# Designing a helical minibinder against the IclR helix-turn-helix domain-containing protein from Halovenus

Target, IclR helix-turn-helix domain-containing protein: MTDTRVQSGWELVAAEDEAAAVIAGLLAVEPEREYTRSELADAAGVPLKTLYLVDIFEELATLGMLDRVDDPGAESEVCYRINEESDVYQAAHQFDEVVNDNR

Starting binder, a 72-residue minibinder: SNEEEIKRRILRILLLIAYALLARLKKEIEDEERRERAIEKAIEAGTEIISEFLKVDAEDVRRVLEEFAREL

Predicted structure:
Amino acid sequence: MTDTRVQSGWELVAAEDEAAAVIAGLLAVEPEREYTRSELADAAGVPLKTLYLVDIFEELATLGMLDRVDDPGAESEVCYRINEESDVYQAAHQFDEVVNDNR
Amino acid sequence: SNEEEIKRRILRILLLIAYALLARLKKEIEDEERRERAIEKAIEAGTEIISEFLKVDAEDVRRVLEEFAREL
């Protein structure tokens, strides 16, 4: 527990600033719907970049913030749904509420 | 360990979210005094939320969030 350290935020953000925008934008979409990667990027208000944004949605699914809905098949795009029960989504949502209350 | 790696990755995601939300406050609040107060409250809330959910040192979290606010 104690050997998990919080690193410099600048190093984190310098590598991942568009991911931050996409992830925060996910807090604004309807959690009951299924979305493709393109739909999530559009709903979050950020342009889709091929390499970086493709990885971030799958990373969030690995961590449990998103549920991956479709099997990878030739006929279907991969879709995601927000996992409202995940600890990471709940923490992010609580933070977003504080931010919105102080706007 | 796998558990520690997962915790570290979740911490990374929560900090990225906090960065984006702080950036939103700086962008959307024009009045400097209101903006500074909103950022201060957001840092306090984000510190509590992140440190409680992940059981990481609150002082470390606050330092990172304050760094975000300075660089934004």

The structures here and the direction of every binding change are computed, and no measurement has confirmed them.

## 1. K41→F + V64→M + F68→I

Q: Should K41→F + V64→M + F68→I be avoided?

A: No, the three together are predicted to boost binding by a large margin, and this variant becomes the current lead. On binder helix 2, K41 lies against the target's N102; F41 keeps that contact and adds V98. On helix 3, V64 has no lasting partner, while M64 reaches the target's Q7 and G9. F68 only grazes W10, whereas I68 settles against G9, W10 and V13. A likely reason is the larger apolar surface buried on the target, though the three mutations can't be ranked against one another.

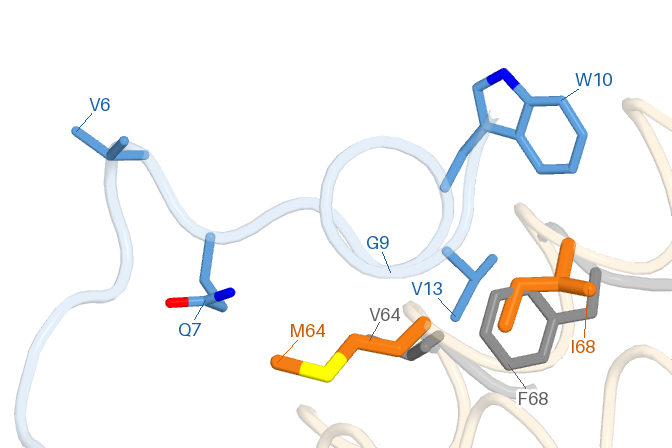
Close-up of F68→I and V64→M with target residues V6, Q7, G9, W10 and V13; the old side chains are gray, the new ones orange and the target's residues blue. Dashes in these pictures mark polar contacts in a single prediction; the text counts only contacts that most of the models share.

## 2. I13→F + E28→R + E71→Q

Q: Gain, loss or no change from I13→F + E28→R + E71→Q?

A: Loss, and a large one by prediction, so the current lead stays. I13, in the middle of binder helix 1, sits among the target's I23, L60 and L63; F13 keeps all three and also meets M65 and V88. E28, near the end of that helix, forms a salt bridge with the target's R103, and R28 has no steady partner. On helix 3, residue 71 rests on W10 before and after. Swapping an acid for a base beside R103 replaces attraction with repulsion, which may contribute, but the trial doesn't separate the three mutations.

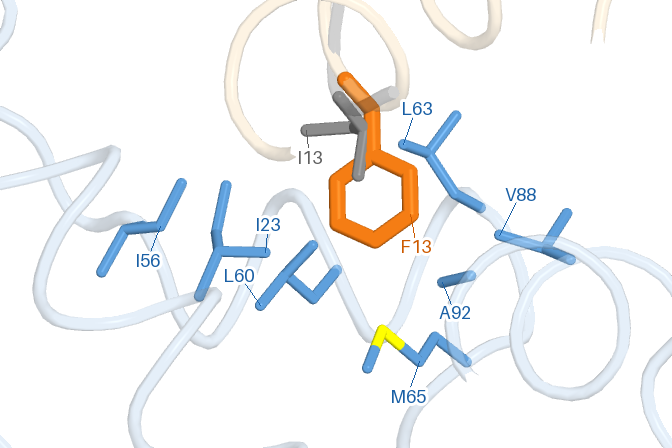
Close-up of I13→F with target residues I23, I56, L60, L63, M65, V88 and A92.

## 3. A18→V

Q: Evaluate the effect of A18→V on the affinity of the binder for the target.

A: Affinity is predicted to decrease sharply, and the mutation is not kept. A18 is a small residue on binder helix 1, touching the target's F95. V18 still touches F95, but two neighbors lose contacts: the binder's L21 lets go of V99, and its F53 lets go of A91. The probable cause is size, with the bulkier side chain crowding a spot that suits alanine.

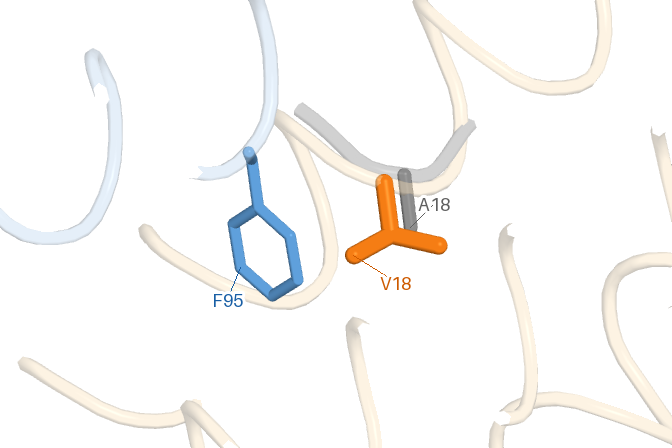
Close-up of A18→V with target residue F95.

## 4. L25→D

Q: Should L25→D be avoided?

A: Yes, predicted binding drops heavily, and the current lead is unchanged. L25, toward the end of binder helix 1, lies against the target's V99 and R103. With D25 the model no longer settles on a reliable placement, so there are no new contacts to compare. A charged side chain is a poor substitute for leucine against an apolar residue such as V99, and that is the likeliest reason for the drop.

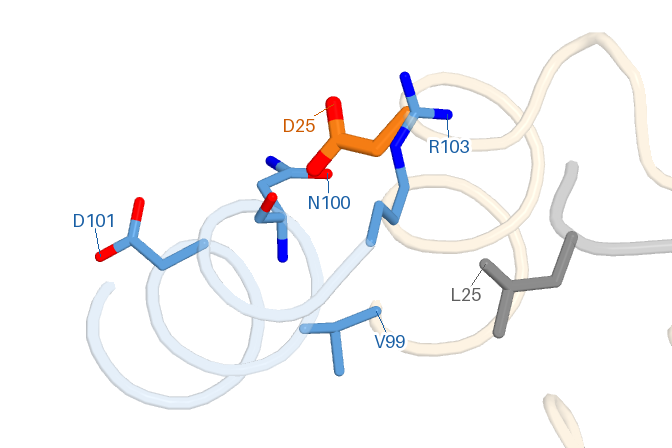
Close-up of L25→D, with the variant laid onto the earlier design's pose and target residues V99, N100, D101 and R103 shown.

## 5. I6→R

Q: Gain, loss or no change from I6→R?

A: Gain: binding is predicted to improve, and this variant becomes the current lead. I6, near the start of binder helix 1, has no steady partner on the target. R6 lies against the target's L63 and its side chain hydrogen-bonds to the L63 backbone. Elsewhere, the binder's L25 loses its contact with V99. The gain probably comes from a long, polar side chain finding a partner where isoleucine had none.

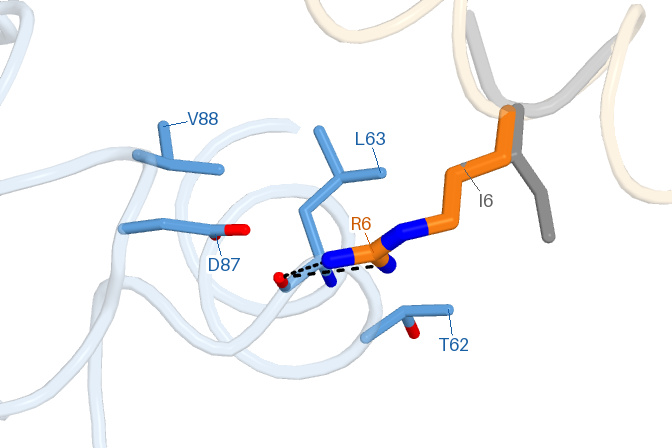
Close-up of I6→R with target residues T62, L63, D87 and V88.

## 6. L16→H + G46→D + E71→W

Q: Evaluate the effect of L16→H + G46→D + E71→W on the affinity of the binder for the target.

A: Affinity is predicted to decrease by a large margin, so none of the three is carried forward. L16, mid-helix 1, sits against the target's V13, A20 and I23. G46 on helix 2 comes close to F95 without much contact, and E71 on helix 3 rests on W10. The model finds no dependable placement for the variant, so the new contacts are unknown. Putting the more polar histidine among apolar target residues is a plausible problem, but the loss can't be assigned to any one mutation.

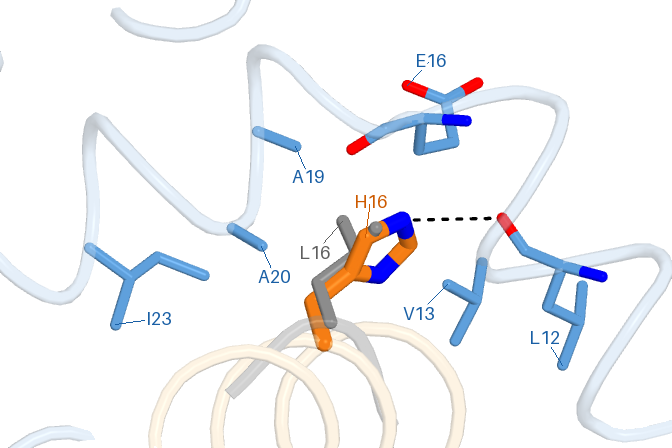
Close-up of L16→H with target residues L12, V13, E16, A19, A20 and I23.

## 7. I17→L

Q: Should I17→L be avoided?

A: No, it is predicted to strengthen binding, and the variant becomes the current lead. I17, on binder helix 1, packs among the target's I23, L27, A92 and F95. L17 holds all four and adds A24. Both side chains are apolar and equal in size, so the benefit probably lies in leucine's different shape, which suits this pocket a little better.

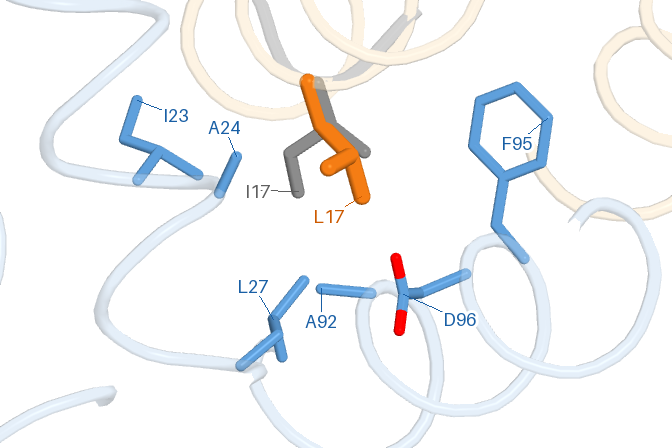
Close-up of I17→L with target residues I23, A24, L27, A92, F95 and D96.

## 8. E67→Q

Q: Gain, loss or no change from E67→Q?

A: No change of note is predicted, and the current lead stays. The side chain of E67, on binder helix 3, hydrogen-bonds to the target's S8 and to the backbone of G9. Q67 gives up both and lies against W10 instead. Away from the site, the binder's R12 loses its hydrogen bond to the L12 backbone. The new contact with W10 may make up for what is lost.

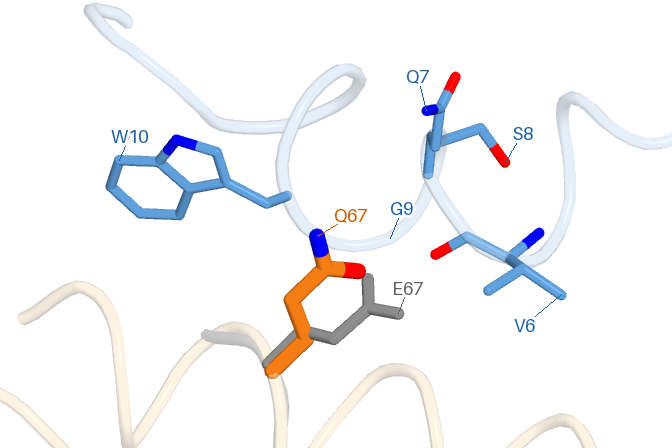
Close-up of E67→Q with target residues V6, Q7, S8, G9 and W10.

## 9. R9→I

Q: Evaluate the effect of R9→I on the affinity of the binder for the target.

A: Affinity is predicted to decrease severely, and the mutation is dropped. R9, early in binder helix 1, forms a salt bridge with the target's E59 and also lies along L63. The variant has no pose the model trusts, so I9 can't be given contacts. Isoleucine cannot pair with E59, but whether that alone explains so large a fall is not something the contacts settle.

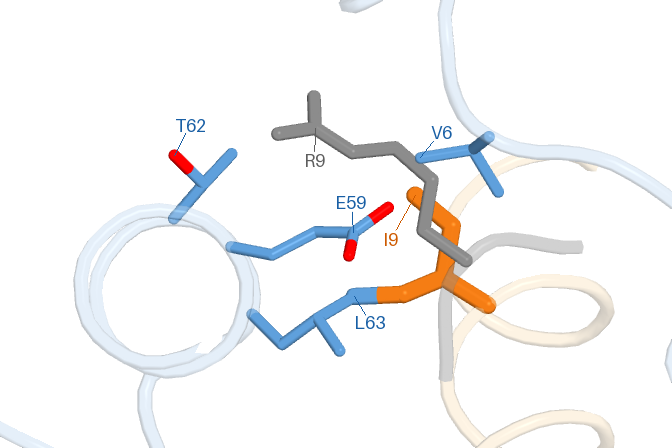
Close-up of R9→I with target residues V6, E59, T62 and L63.

## 10. Y19→R

Q: Should Y19→R be avoided?

A: Not necessarily; it is predicted to be neutral, and the current lead stays. Y19, on binder helix 1, touches the target's W10, V13, D17 and A20. R19 exchanges that set for salt bridges with E16 and D17. Several neighboring contacts also go, including those of the binder's L15 with L12 and L16 with V13. Attraction between arginine and two acids probably offsets the lost packing.

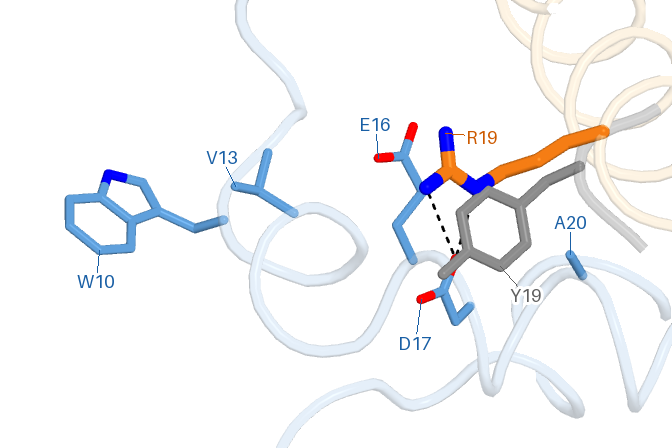
Close-up of Y19→R with target residues W10, V13, E16, D17 and A20.

## 11. Y19→F

Q: Gain, loss or no change from Y19→F?

A: Loss, and a large one by prediction; tyrosine stays in the current lead. Of the four target residues Y19 touches, F19 keeps only V13, and the whole binder shifts in its pose. Phenylalanine is tyrosine without the hydroxyl group, so the result hints that a polar end matters beside D17. The tolerated arginine fits that reading.

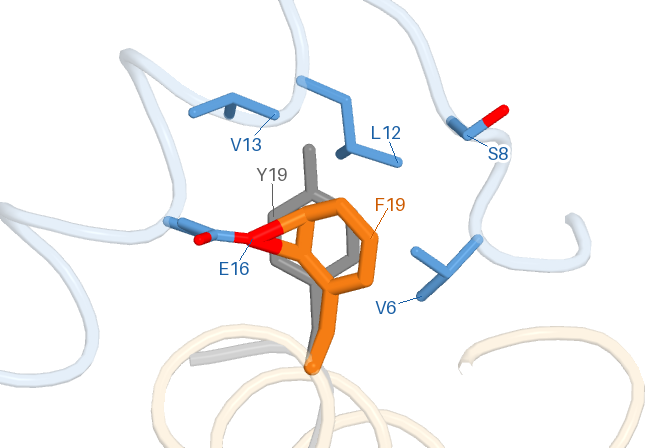
Close-up of Y19→F, with the old binder laid onto the new pose and target residues V6, S8, L12, V13 and E16 shown.

## 12. R8→I + F41→Y + I49→A

Q: Evaluate the effect of R8→I + F41→Y + I49→A on the affinity of the binder for the target.

A: Affinity is predicted to decrease greatly, and all three mutations are set aside. Residue 8 on binder helix 1 makes only glancing contact with the target, near Q7 as arginine and near R5 as isoleucine. On helix 2, Y41 keeps F41's contacts with V98 and N102 and adds a hydrogen bond to N102. I49, also on helix 2, packs on A91, Q94 and F95, while A49 scarcely reaches F95. The pose shifts, and R9 loses its salt bridge with E59. The smaller side chain at 49 is a reasonable suspect, but an unproven one.

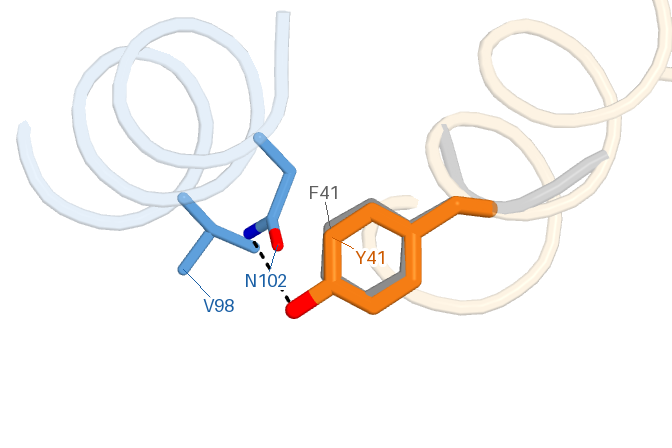
Close-up of F41→Y with target residues V98 and N102.

## 13. R12→K

Q: Should R12→K be avoided?

A: Not necessarily; predicted binding stays about level, and the current lead keeps its arginine. On binder helix 1, R12 forms a salt bridge with the target's E16 and its side chain hydrogen-bonds to the L12 backbone. K12 keeps the first and loses the second, and the binder's M64 drops its contact with Q7. Lysine carries the same positive charge, which probably preserves what matters most here.

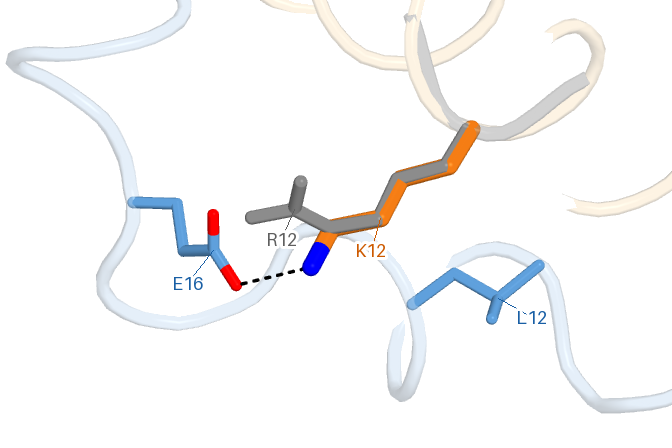
Close-up of R12→K with target residues L12 and E16.

## 14. I10→L

Q: Gain, loss or no change from I10→L?

A: No change of note is predicted, so the current lead stands. I10, on binder helix 1, packs on the target's L63 and V88, and L10 does the same. The binder's E67 picks up contacts with S8 and W10, without visible benefit. The two side chains are equally large and apolar, which is likely why the swap matters so little.

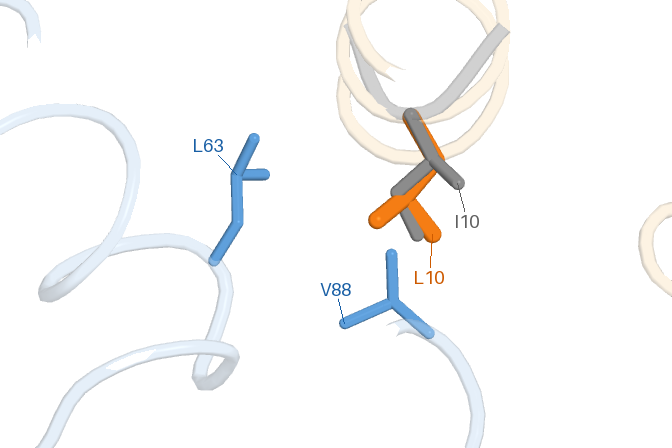
Close-up of I10→L with target residues L63 and V88.

## 15. R9→Y

Q: Evaluate the effect of R9→Y on the affinity of the binder for the target.

A: Affinity is predicted to decrease severely, as with isoleucine here, and R9 remains. Again the model offers no trustworthy placement, so only the starting point is known: a salt bridge with the target's E59 and packing on L63. Tyrosine is polar at its tip but carries no charge to pair with E59. Bulk without charge may be what this spot rejects.

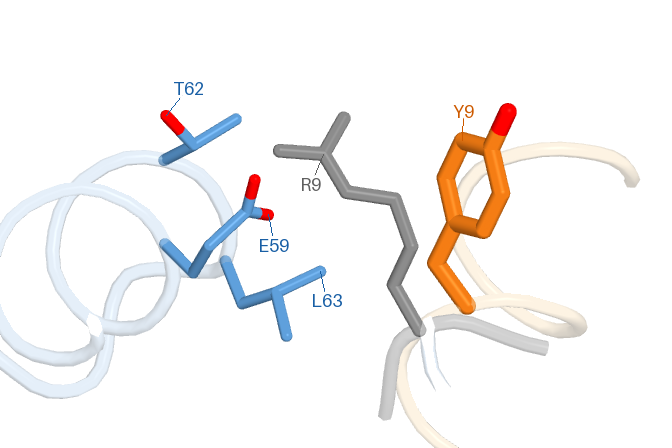
Close-up of R9→Y with target residues E59, T62 and L63.

## 16. Y19→L + I50→M + M64→L

Q: Should Y19→L + I50→M + M64→L be avoided?

A: Yes, as a set; predicted binding falls steeply, and the current lead is unchanged. Y19 touches the target's W10, V13, D17 and A20, I50 on helix 2 only skims F95, and M64 on helix 3 rests on Q7 and G9. No reliable pose emerges, so the replacements have no contacts to report. Leucine lacks a polar end at position 19, as phenylalanine does, but the other two mutations could share the blame.

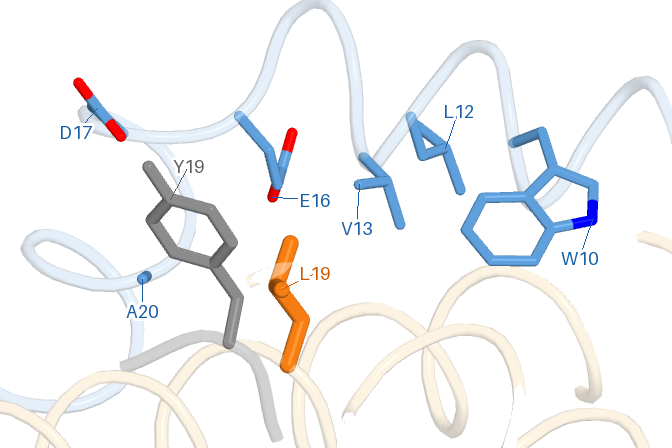
Close-up of Y19→L with target residues W10, L12, V13, E16, D17 and A20.

## 17. R9→A

Q: Gain, loss or no change from R9→A?

A: No clear change is predicted, and the current lead stays. A9 still touches the target's L63 but loses the salt bridge with E59. The binder's R12 takes over that pairing, giving up its hydrogen bond to the L12 backbone, while E67 and L72 gain contacts with W10. So the charge at position 9 is not strictly required; a small residue may pass because a neighboring arginine can answer E59.

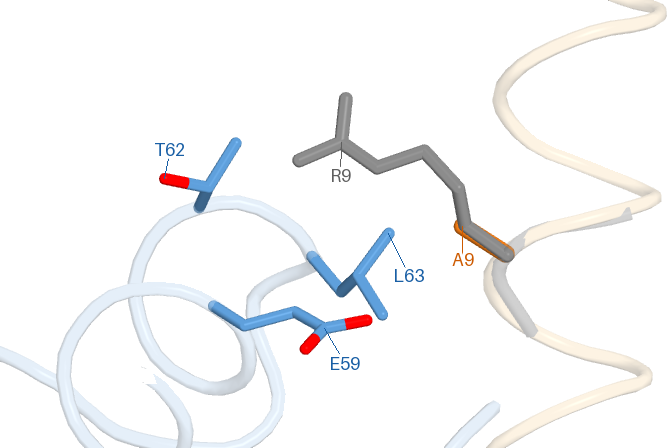
Close-up of R9→A with target residues E59, T62 and L63.

## 18. I13→W

Q: Evaluate the effect of I13→W on the affinity of the binder for the target.

A: No discernible effect on affinity is predicted, and isoleucine stays. I13 packs on the target's I23, L60 and L63; W13 keeps these and adds A19, I56 and E59. In exchange, the binder's R6 loses its packing on L63, L16 its contact with I23, and M64 its contact with Q7. The larger side chain's gains are probably cancelled by these losses nearby.

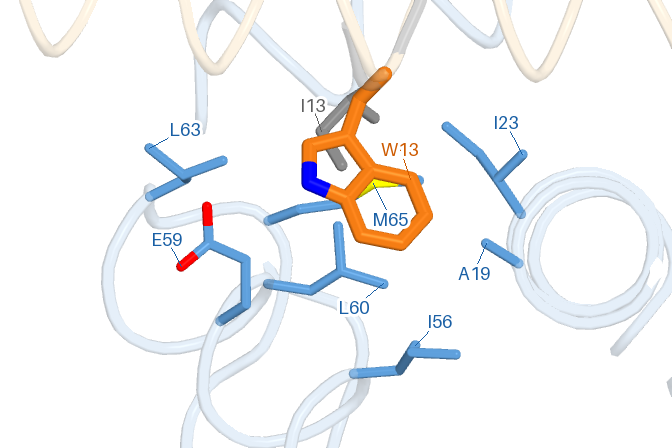
Close-up of I13→W with target residues A19, I23, I56, E59, L60, L63 and M65.

## The final design

The best design is the starting binder with I6→R, I17→L, K41→F, V64→M and F68→I. It is predicted to bind far better than the start.

Final binder: SNEEERKRRILRILLLLAYALLARLKKEIEDEERRERAIEFAIEAGTEIISEFLKVDAEDVRRMLEEIAREL

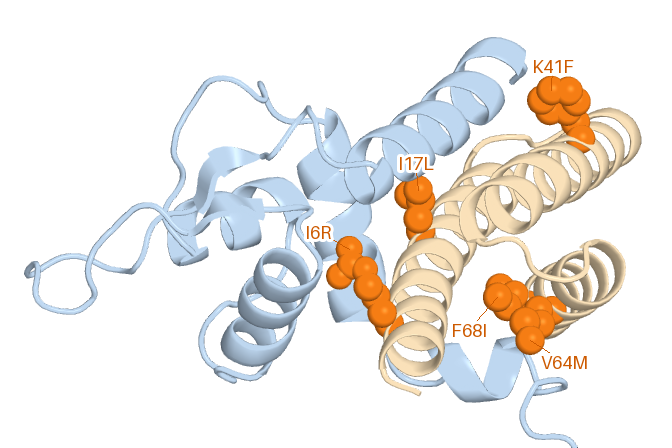
The whole final complex, with the target pale blue, the binder pale orange and the side chains that differ from the start as orange spheres.

## What this target wants from a binder

The predictions favor a binder whose first helix carries most of the interface through an apolar stripe. Positions 10, 13, 16, 17, 21 and 25 face target residues such as V13, I23, L63, V88, F95 and V99. Leucine is favored at 17, either leucine or isoleucine serves at 10, and tryptophan at 13 adds contacts without adding predicted affinity. Aspartate at 25 is best avoided. So, more tentatively, is histidine at 16, which was tried only alongside other mutations. Position 18 should stay small, since even valine is costly.

Around that stripe, the predictions favor positive charge near the target's acids. Arginine or lysine at 12 can pair with E16. Arginine at 9 pairs with E59; alanine is tolerated there, but isoleucine and tyrosine are not. Arginine at 6 helps by reaching L63 and its backbone. Position 19 accepts tyrosine or arginine near D17, while phenylalanine is strongly disfavored, and leucine looks doubtful from a combined trial.

Helices 2 and 3 complete the surface. Phenylalanine at 41 against V98 and N102, methionine at 64 near Q7 and G9, and isoleucine at 68 against G9 and V13 arrived together, so their shared benefit is clearer than any single share. Isoleucine at 49, against A91, Q94 and F95, is probably worth keeping, though its replacement was never tested alone. At 67, glutamate and glutamine are predicted to do equally well.